Designing a nanobody against an Arcticibacter protein

The target is the dinitrogenase iron-molybdenum cofactor biosynthesis domain-containing protein from Arcticibacter.

Target sequence: MIIGIAIQENVLYSRIHRQFGRCPWFAIYDSSSDELTYVKNAEQDSVKDAGLNVASMLIAEGVTKVVAGRFGILTADYLREQRVQMIIPLKDEMTLEGLLENINPARVSKQKL

Starting nanobody, numbered sequentially rather than by an antibody scheme: QVQLQESGGGLVQPGGSLRLSCAASGRGALDRAVGWFRQAPGKGREFVASIRGPGGITDYTDSVKGRFTISRDNAKNTMYLQMNNLKPEDTATYYCARRRLMEPVYPASSYDHWGQGTQVTVSS

Predicted complex (target, then binder):
């Protein structure tokens, strides 16, 4: 399962970004292999359609779930139509690392290594 | 961890057909972009075809468009390359490969898991 996560910084202690299409970075997590990569958001400063363009790109890469503080109305409709789950963290201070541990509890053991 | 194994190569006359298979190990191995490369003696690995995303977005090198078809069967965890109207210039070792997350589709350097290769020889 591949998850796209809007984040403020390309580090594990980063907070989840509030805006899906305007975040500086995405973390792309493959839960089947516990692989993580960071991607700079090329649409962060786009004049138009930032959220739609990001959603299209992530879907093409196999993403089926996305995480951000909020999604624009058109972007949310598109993600829903494409059957991509939108996840909004309950805690404003959720970190990338905390989210990944919720997705894959085995990561707690790996943190000690 | 992810292992890829090709099969289906062989010797075929010009105009013939072959179907290559790439069996993947591990759950979700085909969730990423996967593809086929080929390598003729003395040359680098050349992109042939890829498939990605839930809708099955495909890319082909120009010399194989209309003759080769990439597909996958997620239930069997297997990718295929149907090769029709084969030509002598299609002679190469064919490799299946799995792309790193978010890397470009065409460069071989974007792929981090490779099969062992299967030989395809097109000869009269």
């Amino acid at each position: 399962m591949i998850i796209g996560i809007a984040i403020q910084e390309n580090v594990l202690y980063s907070r989840i970004h509030r805006q899906f299409g305007r975040c500086p970075w995405f973390a792309i997590y493959d839960s089947s292999s516990d692989e993580l990569t960071y991607v700079k958001n090329a649409e962060q400063d786009s004049v138009k359609d930032a959220g739609l363009n990001v959603a299209s790109m992530l879907i093409a890469e196999g993403v089926t779930k996305v995480v951000a503080g909020r999604f624009g109305i058109l972007t949310a409709d598109y993600l829903r139509e494409q059957r991509v789950q939108m996840i909004i963290p309950l805690k404003d201070e959720m970190t990338l690392e905390g989210l990944l541990e919720n997705i894959n509890p085995a990561r707690v053991s790996k943190q000690k290594l | 961890q992810v292992q890829l194994q090709e099969s289906g190569g062989g010797l075929v006359q010009p105009g013939g057909s072959l179907r290559l298979s790439c069996a993947a190990s591990g759950r979700g191995a085909l969730d990423r972009a996967v593809g086929w490369f080929r390598q003729a003696p003395g040359k680098g690995r050349e992109f042939v075809a890829s498939i990605r995303g839930p809708g099955g977005i495909t890319d082909y090198t120009d010399s194989v468009k209309g003759r080769f078809t990439i597909s996958r069967d997620n239930a069997k965890n297997t990718m295929y390359l149907q090769m029709n109207n084969l030509k002598p210039e299609d002679t190469a070792t064919y490799y299946c490969a799995r792309r790193r997350l978010m890397e470009p589709v065409y460069p071989a350097s974007s792929y981090d898991h490779w099969g062992q290769g299967t030989q395809v020889t097109v000869s009269s």

None of these binders was made or tested; all structures and binding effects are predictions.

1. The first candidate carries P54W+M102N, in the binder's CDR2 and CDR3 loops. The starting design, our initial reference, has no reliable placement on the target, so neither old residue has known partners. The P54W+M102N variant is predicted to lose affinity. Its placement is also uncertain, so no contacts explain the loss.

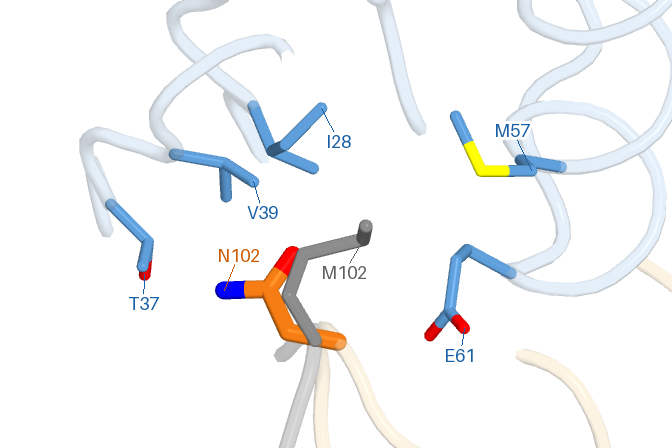
Binder replacement M102N, old side chain gray and new orange, with target I28, T37, V39, M57 and E61 in blue. Only one of the repeated predictions is pictured each time, with dashes for its possible hydrogen bonds; the discussion ignores those that don't recur across predictions.

2. R32G+E103Q removes a positive charge from CDR1 and a negative one from CDR3, neither with assignable contacts. The binder ends up binding worse in the prediction. It still finds no dependable position, and the two effects cannot be separated.

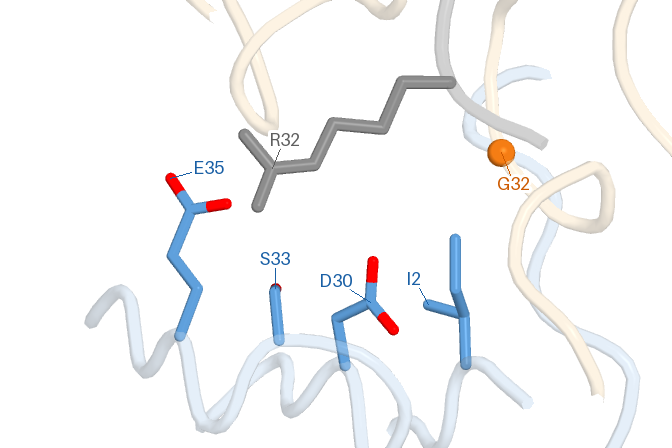
Binder replacement R32G with target I2, D30, S33 and E35.

3. G53N+R98H gives a CDR2 glycine a side chain and shortens a CDR3 arginine, both without known partners. Predicted binding goes down. With the binding geometry unresolved, the cause stays open.

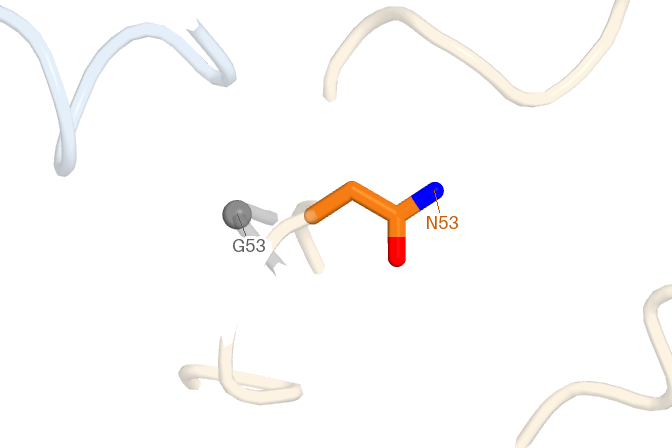
Binder replacement G53N, with the old binder laid onto the new pose and no target residue close enough to draw.

4. G28D+D112R adds a negative charge to CDR1 and reverses one in CDR3, again at positions with unknown contacts. I read the prediction as a non-event for binding. No trustworthy arrangement emerges, and the starting design remains the reference.

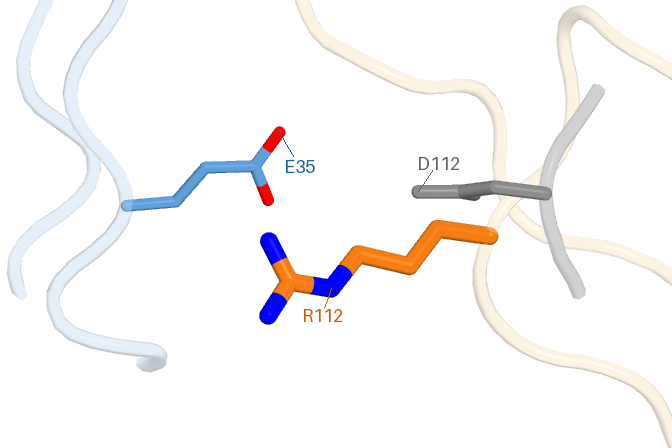
Binder replacement D112R with target E35.

5. P54R exchanges a CDR2 proline, with no established contacts, for a long, positive side chain. Against the target, this variant shows a large gain in computed affinity and becomes the reference. The binder now has a defined position, with its R54 hydrogen-bonding to the backbone of target Q82 and R83. Arginine can reach and donate to backbone carbonyls as proline cannot, which probably helps anchor the loop.

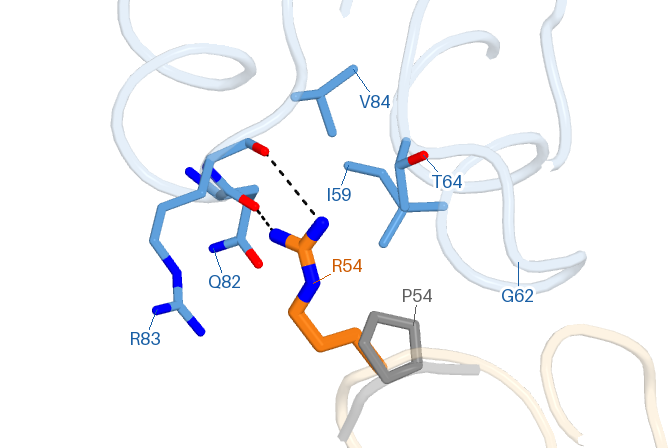
Binder replacement P54R with target I59, G62, T64, Q82, R83 and V84.

6. L101F enlarges a CDR3 leucine that rests against target I2, I28 and T37. The variant loses predicted affinity. F101 keeps target I2 and I28 but trades T37 for E61; binder M102 leaves target I28, while binder R32 gains contact with target D30. The rigid ring may fit these strands less well and displace its neighbour.

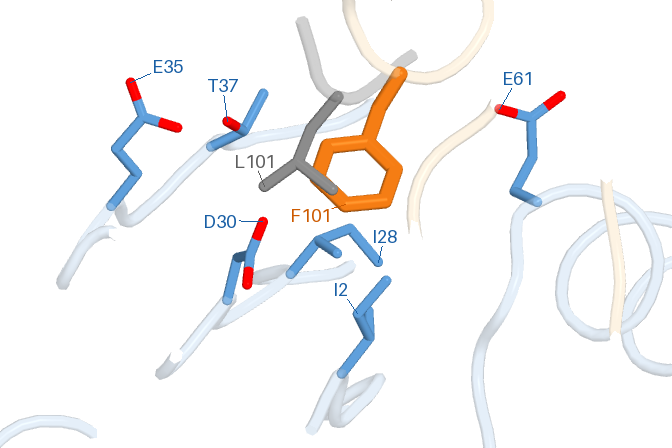
Binder replacement L101F with target I2, I28, D30, E35, T37 and E61.

7. R98D+M102Q alters two CDR3 residues. Binder R98 forms a salt bridge with target E35, while M102 lies against target I28, V39, M57 and E61 and makes a backbone hydrogen bond to E61. The binder is expected to end up binding worse. It sits differently, and neither new residue holds a lasting contact. Charge reversal and lost hydrophobic packing could both contribute.

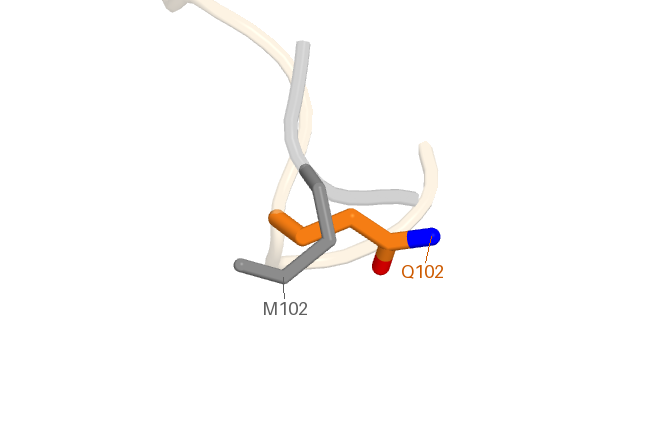
Binder replacement M102Q, with the old binder overlaid on the new pose and no target residue within drawing range.

8. R98Y changes only the arginine that pairs with target E35. Predicted binding goes down sharply. The binder can no longer be placed reliably. Neither tyrosine nor the earlier aspartate supplies a positive charge, which suggests that this reference depends on the salt bridge.

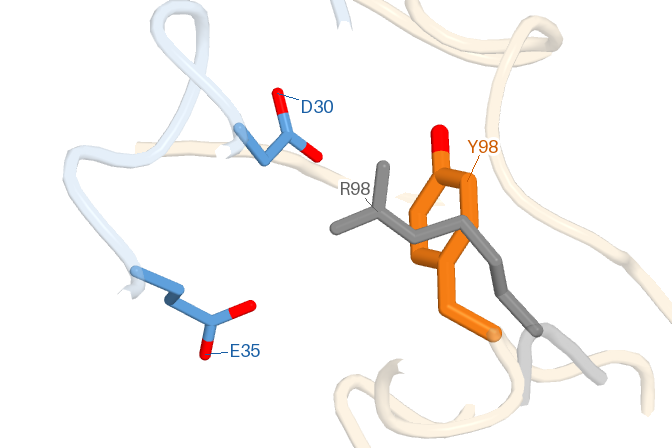
Binder replacement R98Y with target D30 and E35.

9. D31N neutralizes a CDR1 aspartate that hydrogen-bonds to the backbone of target M1 and leans on target I2. As I see it, modelled binding is essentially unchanged, and the replacement is not kept. N31 only grazes target I2, E61 and G62, so the aspartate's contacts seem to be worth little overall.

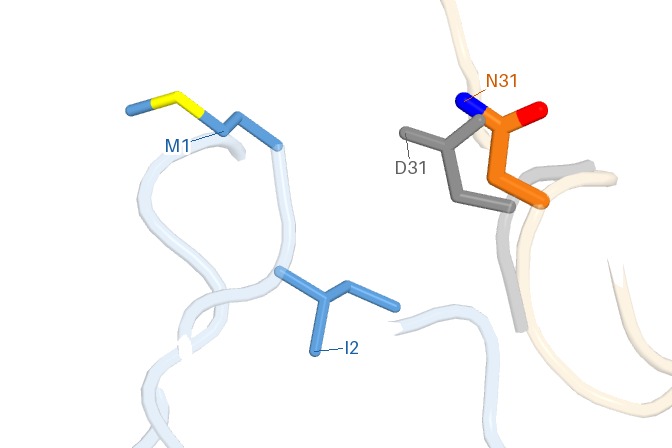
Binder replacement D31N with target M1 and I2.

10. R27F+R52Y puts aromatic rings in place of two binder arginines: R27 in CDR1 brushes target S32, and R52 in CDR2 brushes target A60 and E61. The computed result is a large loss in affinity. The binder's position becomes uncertain, which such light contacts hardly explain. Losing two positive charges near an acidic surface may matter.

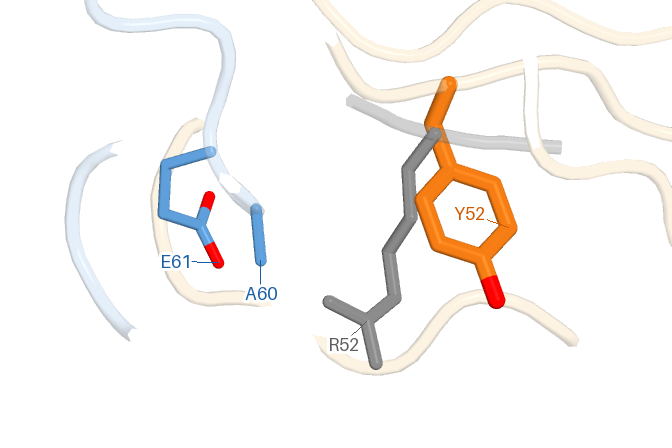
Binder replacement R52Y with target A60 and E61.

11. G53P replaces a CDR2 glycine whose backbone hydrogen-bonds to that of target A60. The variant gains predicted affinity and becomes the reference. P53 nestles against target A60, E61 and G62, at a helix end. Binder R52 gains packing with target A60 and a salt bridge to E61, and binder R32 gains a hydrogen bond to target S33. Proline may stiffen the loop in a useful shape, outweighing what is given up: binder D31 and R32 leave target I2, and binder R54 releases target R83.

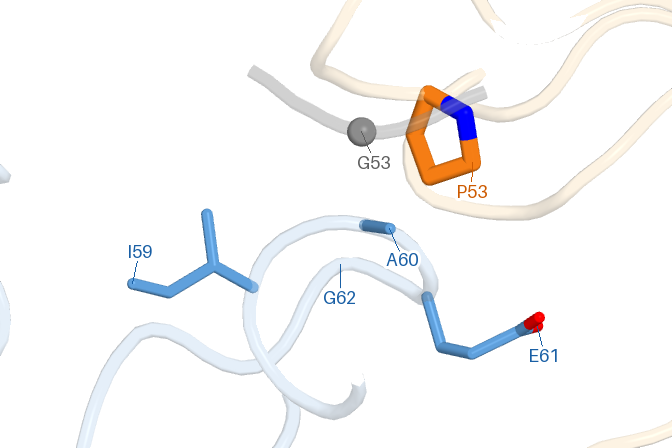
Binder replacement G53P with target I59, A60, E61 and G62.

12. R32I+R54Y replaces binder R32, which forms salt bridges with target D30 and E35 and a hydrogen bond with S33, and binder R54, which rests on target I59. The modelled binder ends up binding far worse. It has no settled placement. Isoleucine cannot pair with the acids and tyrosine may not reproduce arginine's anchoring, so either could be responsible.

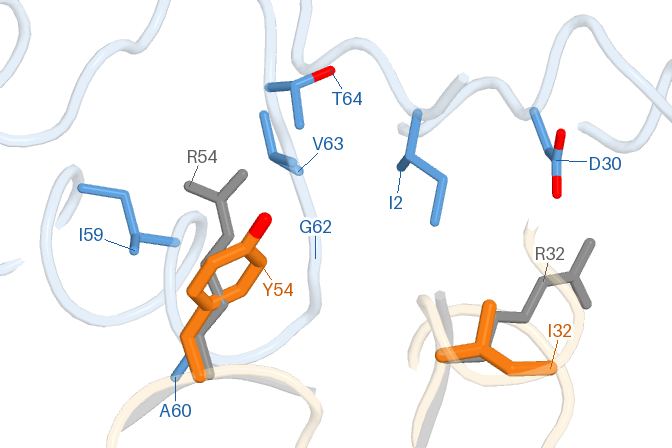
Binder replacements R32I+R54Y, laid onto the earlier design's pose, with target I2, D30, I59, A60, G62, V63 and T64.

13. R32K+L101F changes the same CDR1 arginine, along with the leucine now touching target I2, I28, E35 and T37. Computed binding goes down. K32 keeps both salt bridges and touches target I2, but lacks the bond to S33. F101 meets target I2, I28, V39, L58, E61 and V63, while binder M102 loses target I28 and T37 and gains a backbone hydrogen bond to E61. Since L101F alone also disturbs its neighbour, the lysine need not be at fault.

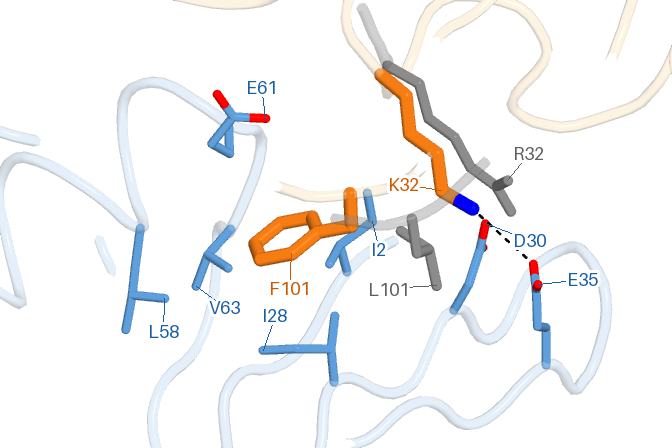
Binder replacements R32K+L101F with target I2, I28, D30, E35, L58, E61 and V63.

14. A33G+E103Q changes a CDR1 alanine and a CDR3 glutamate, neither in steady contact with the target. I read this as a predicted gain for binding, and both pass into the reference. G33 makes no lasting contact, Q103 only skims target T37, and binder R32 loses its bond to target S33, so contacts do not explain the gain. Less negative charge or altered loop flexibility might, although E103Q also appears in candidate 2, which fares worse.

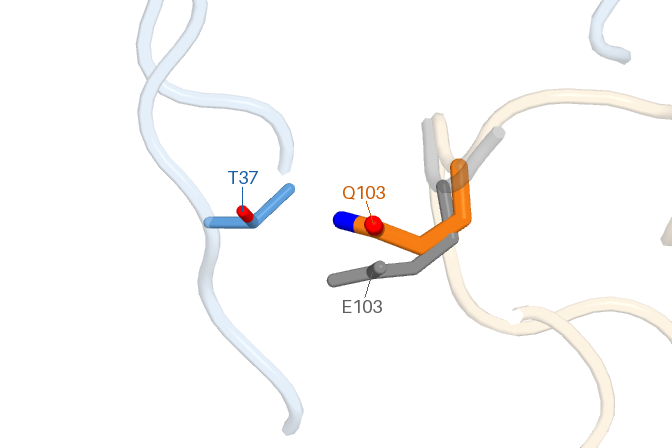
Binder replacement E103Q with target T37.

15. R52I+R54F makes two CDR2 positions hydrophobic. Binder R52 touches target A60 and pairs with E61; binder R54 touches target I59 and hydrogen-bonds to the Q82 backbone. This variant shows a large loss in predicted affinity. I52 retains only target A60, and F54 moves to target G62 and T64. Binder P53 loses target A60 and binder L101 loses target E35 and T37, although binder M102 gains a backbone hydrogen bond to target E61. Packing apparently cannot substitute for the arginines' polar bonds.

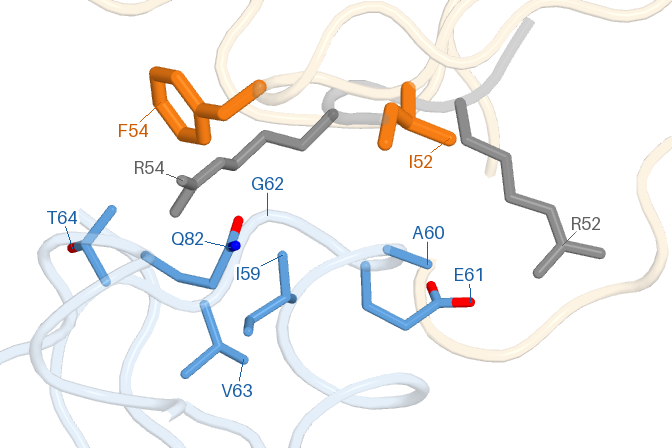
Binder replacements R52I+R54F with target I59 through T64 and Q82.

16. L30F+D31I changes neighbours in CDR1, where L30 has no persistent partner and D31 now only grazes target M1, I2, E61 and G62. The variant is predicted to gain affinity and becomes the reference. I31 settles against target M1 and I2, while F30 holds no steady contact. Binder R32 regains target S33, binder L101 adds target Y29, and binder P53 loses target A60. Isoleucine plausibly suits the target's hydrophobic first residues better than aspartate or asparagine, but its effect is not isolated from L30F.

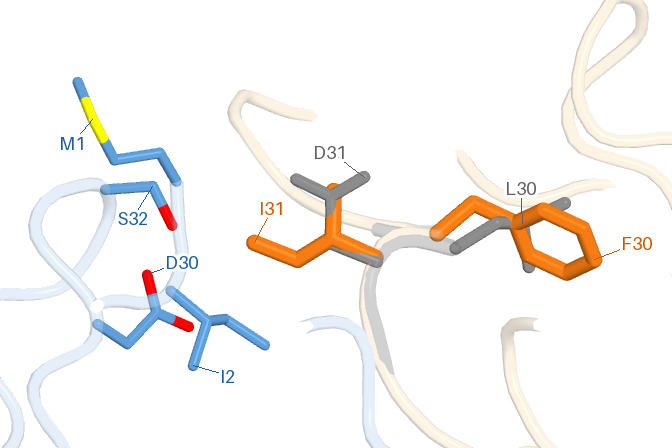
Binder replacements L30F+D31I with target M1, I2, D30 and S32.

17. R99T shortens a CDR3 arginine that forms a salt bridge with target E61. The binder is expected to end up binding far worse. It loses its well-defined position, probably because threonine has neither the reach nor the charge to hold that glutamate.

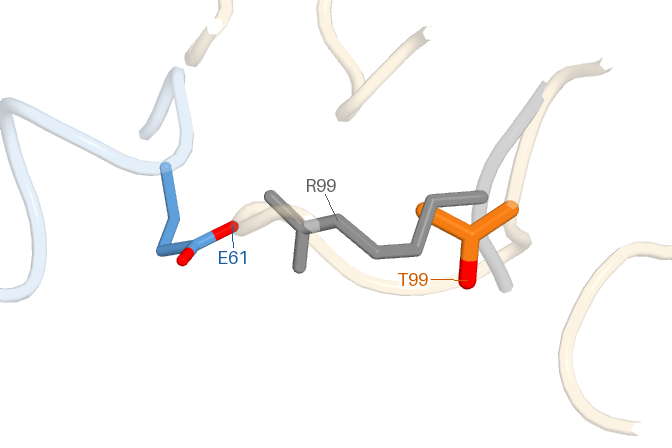
Binder replacement R99T, laid onto the earlier design's pose, with target E61.

The best design overall is candidate 16, carrying L30F+D31I+A33G+G53P+P54R+E103Q. It is predicted to bind far better than the start, with a confidently modelled interface.

Final sequence: QVQLQESGGGLVQPGGSLRLSCAASGRGAFIRGVGWFRQAPGKGREFVASIRPRGGITDYTDSVKGRFTISRDNAKNTMYLQMNNLKPEDTATYYCARRRLMQPVYPASSYDHWGQGTQVTVSS

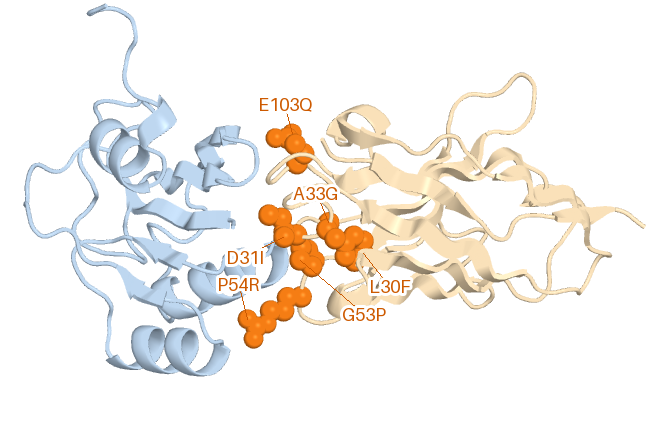
The whole final complex, target pale blue and binder pale orange, with side chains that differ from the start as orange spheres.

The predictions favor a binder that surrounds a hydrophobic contact with arginines. Binder R32 pairs with target D30 and E35, binder R52 and R99 pair with target E61, and binder R54 lies along target I59 while hydrogen-bonding to Q82. Single replacements support arginine at 54 and 99, and also at 98, although its salt bridge is not among the final contacts. The evidence for 32 and 52 comes only from paired replacements.

For packing, the predictions favor non-aromatic side chains: binder L101 and M102 on the target strands around I28 and T37, binder I31 against target M1 and I2, and binder P53 beside target E61 and G62.

They argue against trading the interface arginines for neutral or acidic residues and against enlarging binder L101 to phenylalanine. Polar amides at binder position 102 also look unfavorable, though they appear only in pairs. Binder D112 remains near the like-charged target E35, but its one reversal, made alongside G28D before the binder has a defined position, brings no predicted benefit.